Scientist: The target is phosphoglycolate phosphatase from Corynebacterium.

Target sequence: MRGLVVDYCGVLDGAEEDRRRWRKVLAATKENGLATAILSNDPGGPGAAHIRVWQEQGLVDDVILSGEVGAEKPSEEIFQIVGERLELPVNDLVLVDDSILNIRGAVEAGMIGIFYQQFDRAIVEITGVLELEGDF

Starting minibinder: MTIDVEVDADAEDLIEEVAEAVVKRVKEEGLTRNVVANVRDKDSEEPLGFVVVMNGSLYYVEVEDEDVATLNLDEDGNLVELIR

Structure prediction before any mutation:
């Protein structure tokens, strides 16, 4: 796998402890030479500044918002757009998302899906698929 | 990858019937990546839901409900735990 794509709502907007752990995961992913992005069903614009700060802080390479690109999860089109933005085949991408419908859409588009329920459960799958080492 | 499986919607334990059908297809076809299995009734062909197969777990979602049943498998593919 060569890219990690993460949902914002229900994944990165949780408790502060989980957000700190997410920053460590994203940093380790980038350190291993993998692409990173946030993919959110969000109108975009000024109201999305809190999402874009993750890119501004260097935690992700891109922030992809449905209202700004004209497609949304779980459509195949949005996952193709993510692949184009990251310059990676969709088959090299992992989606972490708390909506099983979005995971279904991602898998149907050819991504690996990780259904996010709790950080401690998801991290086992994430580190396995991305071959990340370390404590998160 | 997407597959289609058929089950008896009147089975005494529908969730177990779904799990067995999906695991059987995954093993028979040697599928190694995430799989989405569309689940239908064998007689009526009515959609019942779908399963996402991930890393030794199955997530079954009924067509009329977004509640996720989690089915954990052992190393041999046997159902060990059901979580709603």

All the structures and binding outcomes here come from a model, not from measurement.

What happens with F50Y and M54I in the binder?

Colleague: The pair is predicted to impair binding, so the starting design remains the current lead. Phe50 originally rests against the target's Ile100, Leu101 and Arg104, and Met54 against its Gly113, Ile114 and Phe115. The mutant cannot be placed with confidence, and neither substitution can be singled out.

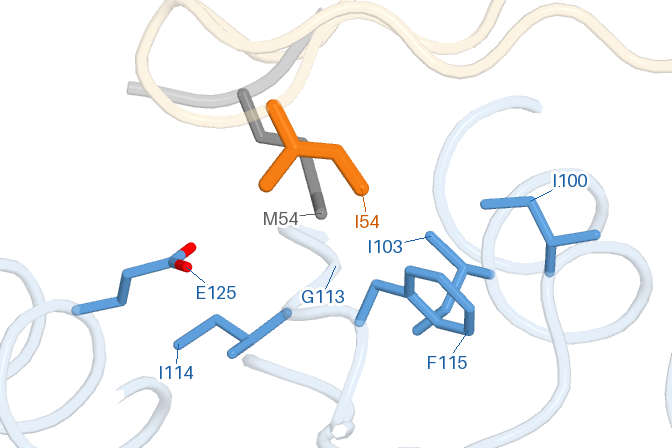
M54I near target Ile100, Gly113, Ile114 and Phe115, with the old side chain gray, the new one orange and target residues blue. In every panel, a dashed line is a polar contact in that particular model; some don't hold up in repeat predictions, and the text doesn't count them.

Scientist: How about N34D?

Colleague: Predicted binding is about the same, and the current lead stays. In this binder loop, Asp34 keeps asparagine's contact with target Val107 and its hydrogen bond to the Gly113 backbone. It loses target Ile112, but a new bond from binder Asn55 to target Glu125 may compensate.

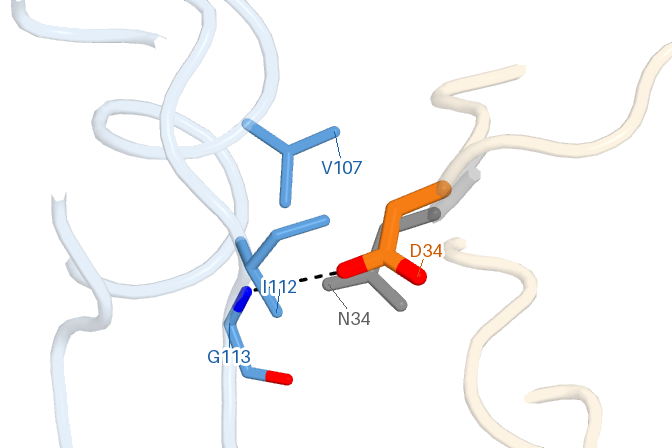
N34D beside target Val107, Ile112 and Gly113.

Scientist: And L58K, on the binder's fourth strand?

Colleague: That is predicted to improve binding and becomes the current lead. Leu58 has no lasting target contact, whereas lysine's long, positive side chain forms a salt bridge with target Glu125. The binder also shifts, bringing its Tyr60 onto target Ile100 and Ile103 while its Arg33 leaves Asn91 and Ile112. Both the charge pairing and the new seating may contribute.

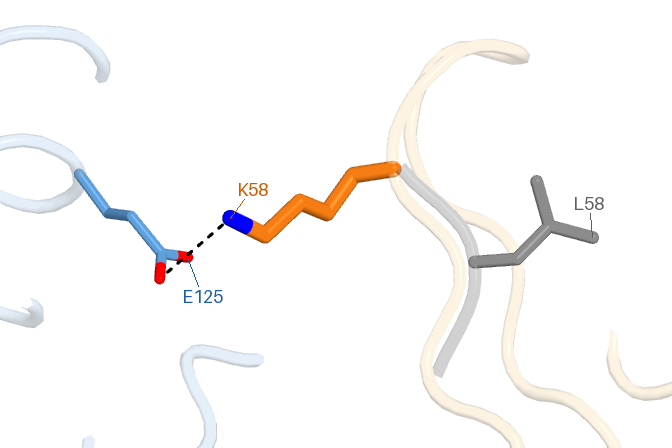
L58K and target Glu125, with the old binder overlaid on the new pose.

Scientist: What does Y60L do on that strand?

Colleague: It brings a large predicted loss. Tyr60 lies against the target's Ile100, Ile103 and Phe115, and hydrogen-bonds to the Phe115 backbone and Glu125. Leucine still touches Ile100 and Phe115 but makes no such bonds. The site seems to want a ring with a polar tip, beyond simple hydrophobicity.

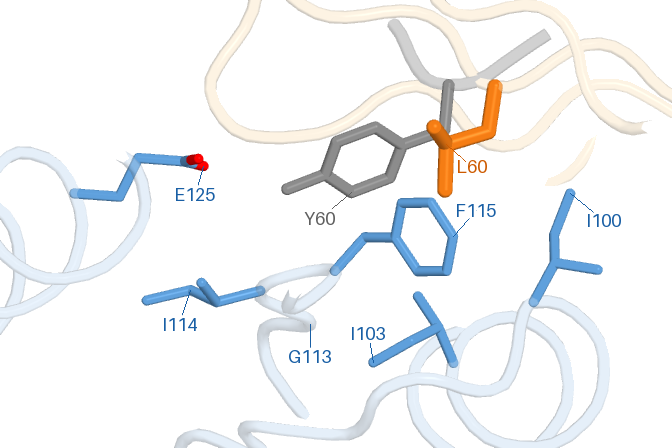
Y60L among target Ile100, Ile103, Phe115 and Glu125.

Scientist: What about N38W with V52D?

Colleague: The mutant is far less likely to bind, by the model, and has no reliable pose. In the current lead, Asn38 hydrogen-bonds to target Arg104, and Val52 sits against Arg104 and Val107. Tryptophan's bulk or aspartate's charge beside a hydrophobic residue could be responsible.

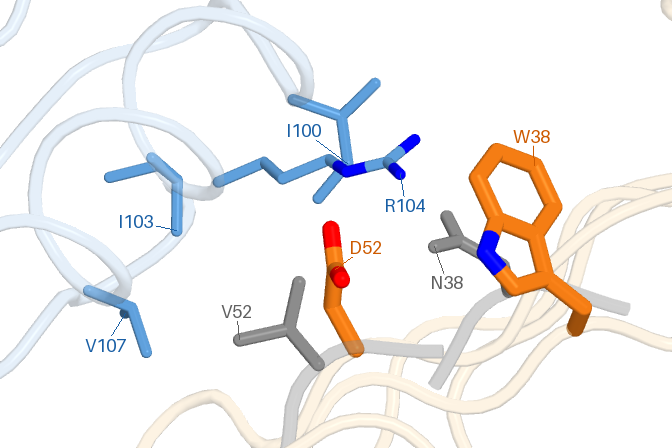
V52D and N38W near target Ile100, Ile103, Arg104 and Val107.

Scientist: Suppose we combine V35W, F50R and K58R.

Colleague: That is far inferior by the score, with no dependable placement. Val35 only grazes target Val107, and arginine preserves the charge at 58. I suspect Arg50, which replaces a ring against target Ile100 and Leu101 with a positive charge near Arg104, but its effect isn't isolated.

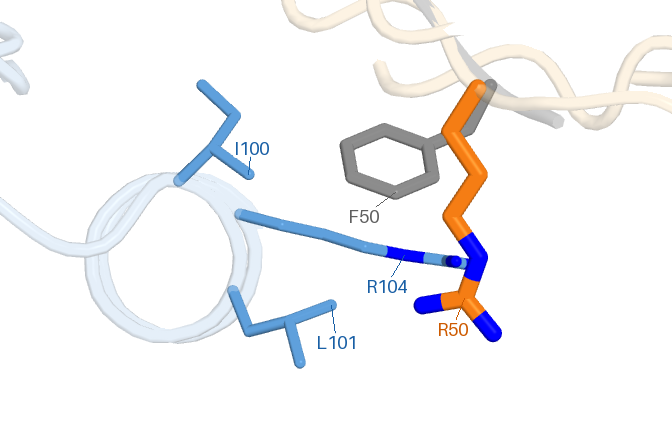
F50R near target Ile100, Leu101 and Arg104, with the mutant overlaid on the earlier pose.

Scientist: And K58Q by itself?

Colleague: It is predicted to impair binding. Neutral glutamine gives up the salt bridge and merely brushes the target's Glu125 and Arg121. Binder Tyr60 also loses Ile103 and its bond to the Phe115 backbone. This supports the idea that lysine's charge helps seat the strand.

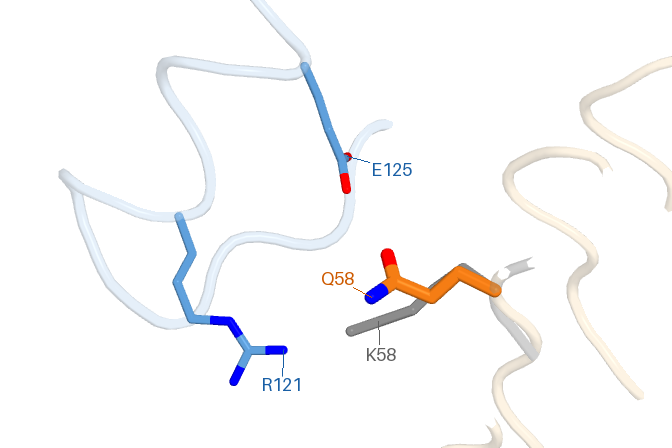
K58Q near target Arg121 and Glu125, with the old binder overlaid on the new pose.

Scientist: How do L31I, V52A and Y60L fare together?

Colleague: They give a large predicted loss. Binder position 31 makes no steady contact either way, and the smaller Ala52 keeps target Val107 but loses Arg104. Leu60 retains the hydrophobic contacts here, yet again lacks tyrosine's hydrogen bonds. Y60L is costly alone, so it could account for the result.

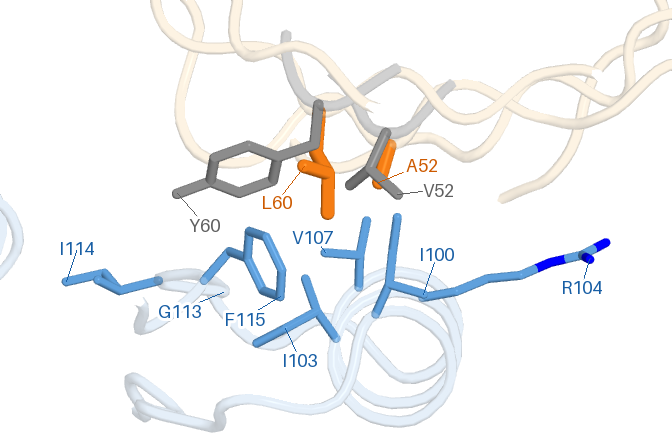
Y60L and V52A near target Ile100, Arg104, Val107 and Phe115.

Scientist: What about N38Y, F50M and V68T?

Colleague: Binding is predicted to be greatly impaired, and the pose is uncertain. The mutant replaces the amide bonded to target Arg104, swaps Phe50's ring for a flexible chain, and adds a hydroxyl where Val68 meets target Ile100 and Phe115. Any of these could matter.

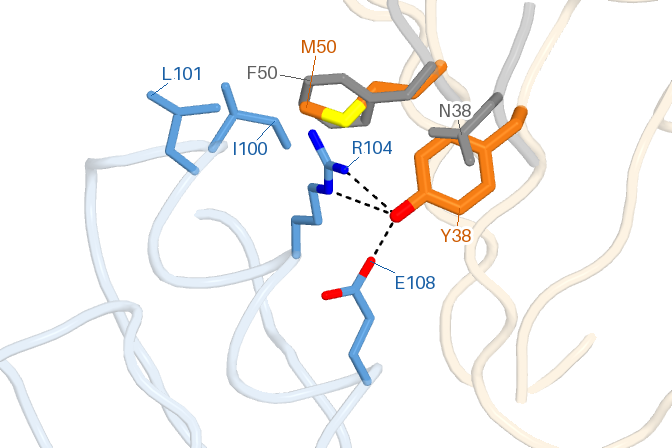
F50M and N38Y near target Ile100, Leu101, Arg104 and Glu108.

Scientist: And R25V, M54K and Y60L?

Colleague: By the model, this mutant is much less likely to bind, and it finds no convincing pose. Arg25, on the binder's helix, has no steady target contact, while Met54 touches target Gly113. With Tyr60 and its hydrogen bonds gone again, we learn little about Lys54.

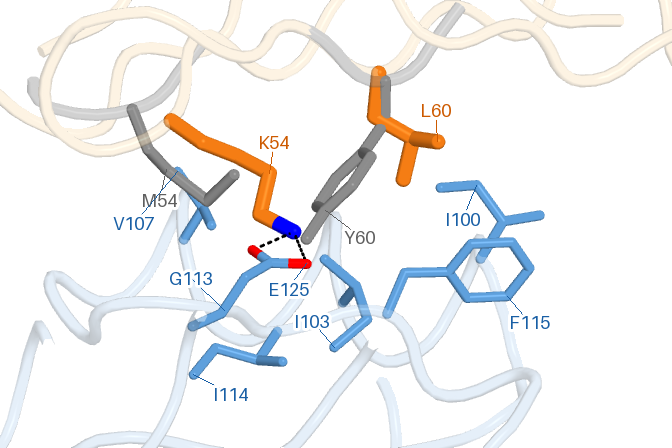
Y60L and M54K near target Ile100, Gly113, Phe115 and Glu125.

Scientist: What comes of V36W, F50Y and I83L?

Colleague: The predicted loss is large, with no trustworthy pose. Val36 fits against the target's Arg104, Val107 and Glu108, where tryptophan may be too big. Tyr50 adds a hydroxyl to a largely hydrophobic contact, and Leu83 reshapes the residue touching target Arg121. Their effects can't be separated.

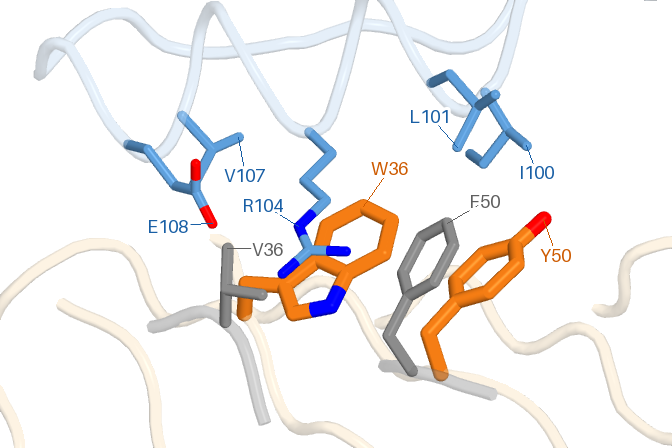
V36W and F50Y near target Leu101, Arg104, Val107 and Glu108.

Scientist: How about T70H, on the binder's fifth strand?

Colleague: It is inferior by the score. Thr70 hardly reaches target Gln117, whereas histidine hydrogen-bonds to it and touches Phe115. However, binder Ile83 loses target Arg121. The contacts don't clearly explain the result, and an added bond is no guarantee of a gain.

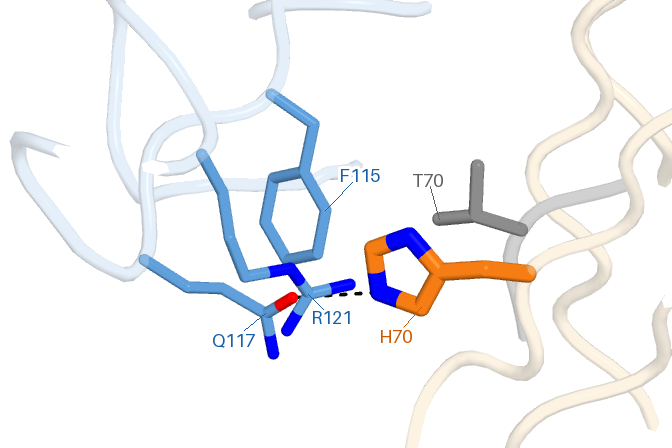
T70H beside target Phe115, Gln117 and Arg121.

Scientist: And T2I, N38Q and K58L?

Colleague: Together they are predicted to impair binding severely. Ile2 makes fuller contact with target Glu108 than threonine does, but Gln38 loses the hydrogen bond to Arg104, and Leu58 abandons Glu125. The binder shifts, taking its Tyr60 off target Ile100. The lost polar anchors probably outweigh the new packing.

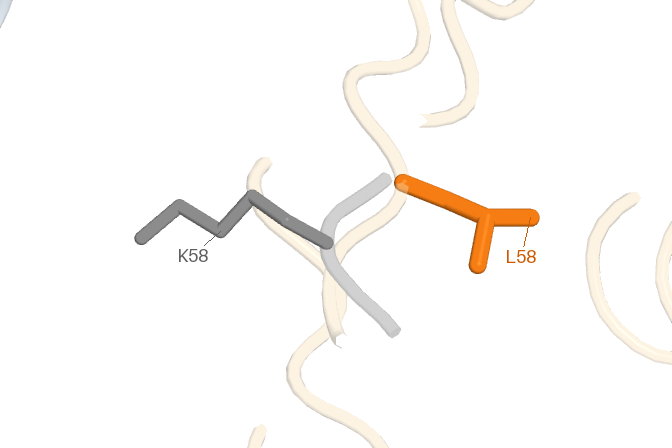
K58L with the old binder overlaid on the new pose and no target residue close enough to draw.

Scientist: What does F50D do alone?

Colleague: It produces a large predicted loss. Aspartate forms a salt bridge with target Arg104 but gives up Ile100 and Leu101, and binder Lys58 loses its bridge to Glu125. Covering that hydrophobic patch appears to be worth more than pairing with the nearby charge.

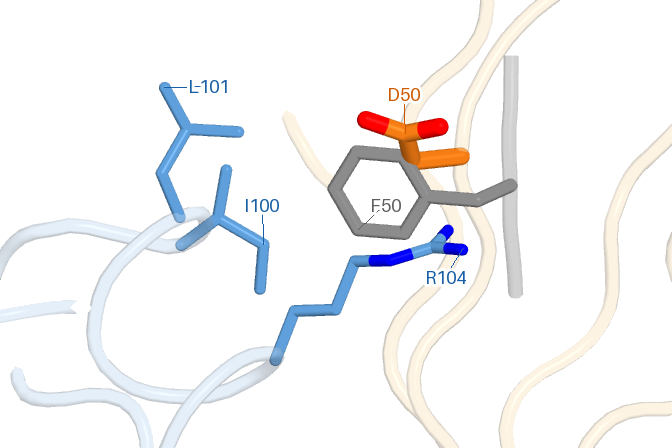
F50D beside target Ile100, Leu101 and Arg104.

Scientist: What about R33K with V63I?

Colleague: This mutant is superior by the score and becomes the current lead. Neither position, in a loop and the fourth strand respectively, holds a steady target contact before or after. Binder Tyr60 gains target Ile114, so the effect may be indirect, but the contacts leave the reason unclear.

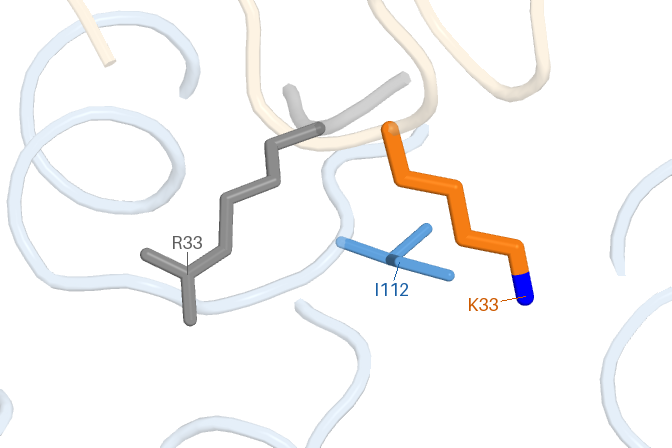
R33K near target Ile112.

Scientist: And M54R, N72D and I83P?

Colleague: They give a predicted gain and are carried into the current lead. Met54, on the third strand, touches only target Ile112 at this stage. Arginine keeps that contact, reaches Val129, hydrogen-bonds to the Gly113 backbone and forms a salt bridge with Glu125. Its long stem and charged tip suit this mixed surface.

Pro83 trades packing on target Arg121 for a hydrogen bond through its own backbone, and binder Leu82 now lies against Arg121. Position 72 stays out of steady contact. Arg54 is a plausible contributor, though it never appears alone.

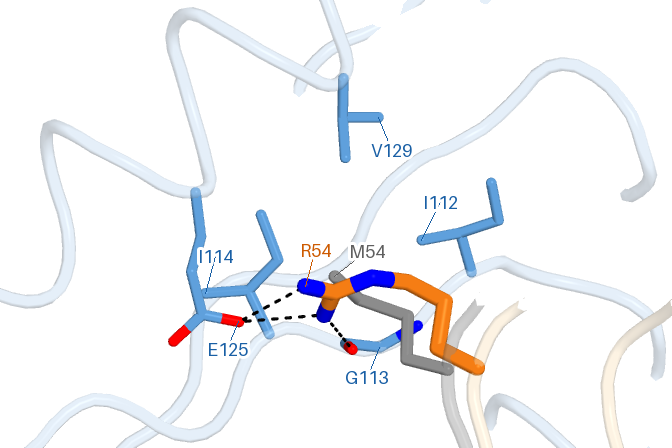
M54R among target Ile112, Gly113, Glu125 and Val129.

Scientist: How about F50T with Y60W?

Colleague: That is much less likely to bind, by the model, which cannot settle on a pose. Threonine is probably too small to cover target Ile100 and Leu101. Tryptophan is aromatic, but bulkier than Tyr60 and without its hydroxyl for hydrogen bonding. Either could be at fault.

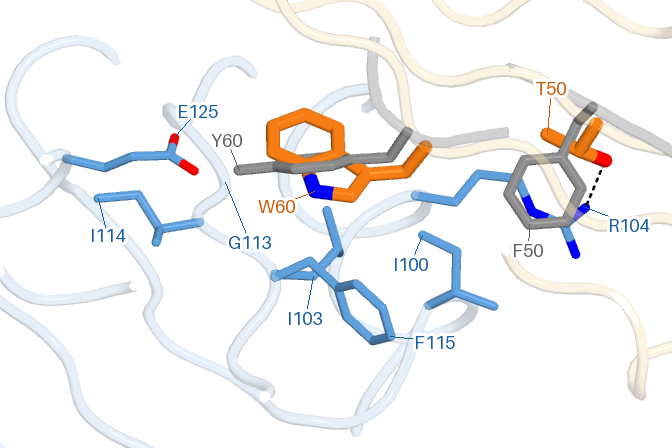
Y60W and F50T near target Ile100, Arg104, Phe115 and Glu125.

Scientist: And F50I, V52T and Y60M?

Colleague: The combination is far inferior by the score, again with an unresolved pose. It removes the rings flanking target Ile100 and Tyr60's hydrogen bonds, and puts a polar group beside target Val107. Staying hydrophobic at 50 and 60 doesn't suffice in this combination.

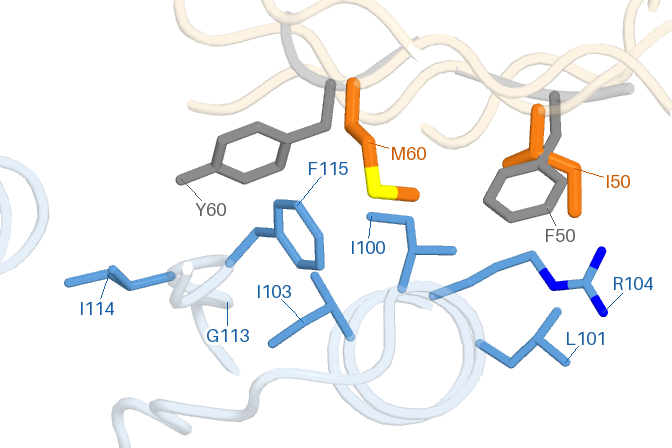
Y60M and F50I near target Ile100, Leu101 and Phe115, with the mutant overlaid on the earlier pose.

Scientist: Which design comes out best overall?

Colleague: The one carrying R33K, M54R, L58K, V63I, N72D and I83P. It is far superior to the start by the score, and its predicted interface is confident.

Final sequence: MTIDVEVDADAEDLIEEVAEAVVKRVKEEGLTKNVVANVRDKDSEEPLGFVVVRNGSKYYVEIEDEDVATLDLDEDGNLVELPR

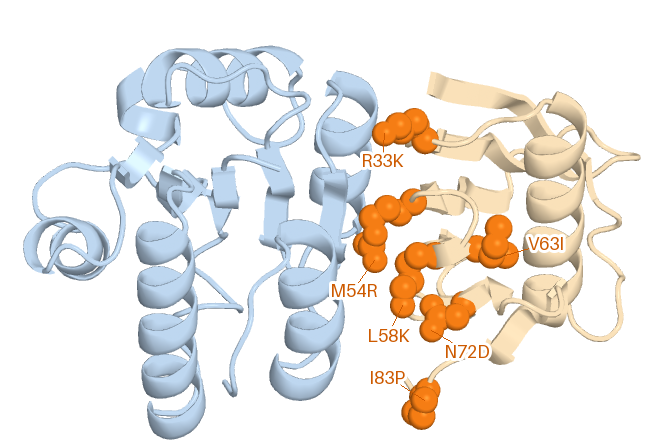
The final complex, with the target pale blue, the binder pale orange and side chains that differ from the start as orange spheres.

Scientist: So what does this target want from a binder?

Colleague: The predictions favor a sheet that covers its hydrophobic patch and pairs with the polar groups around it. Binder Phe50 covers target Ile100 and Leu101, while Tyr60 combines packing on Ile100, Ile114 and Phe115 with hydrogen bonds to the Phe115 backbone and Glu125. Compact valines at binder positions 36 and 52 meet target Arg104 and Val107, and Val68 meets Ile100 and Phe115, though these are never varied alone.

Long, positive side chains are favored near target Glu125, where binder Arg54 holds the final salt bridge and Lys58 packs alongside. At the edge, binder Thr70 bonds to target Gln117, and Leu82 and Pro83 engage Arg121.

The predictions argue against losing the ring at binder position 50 or the tyrosine at 60, neutralizing 58, or placing histidine at 70. More tentatively, they disfavor bulky aromatics at 36 and 38 and polar residues at 52.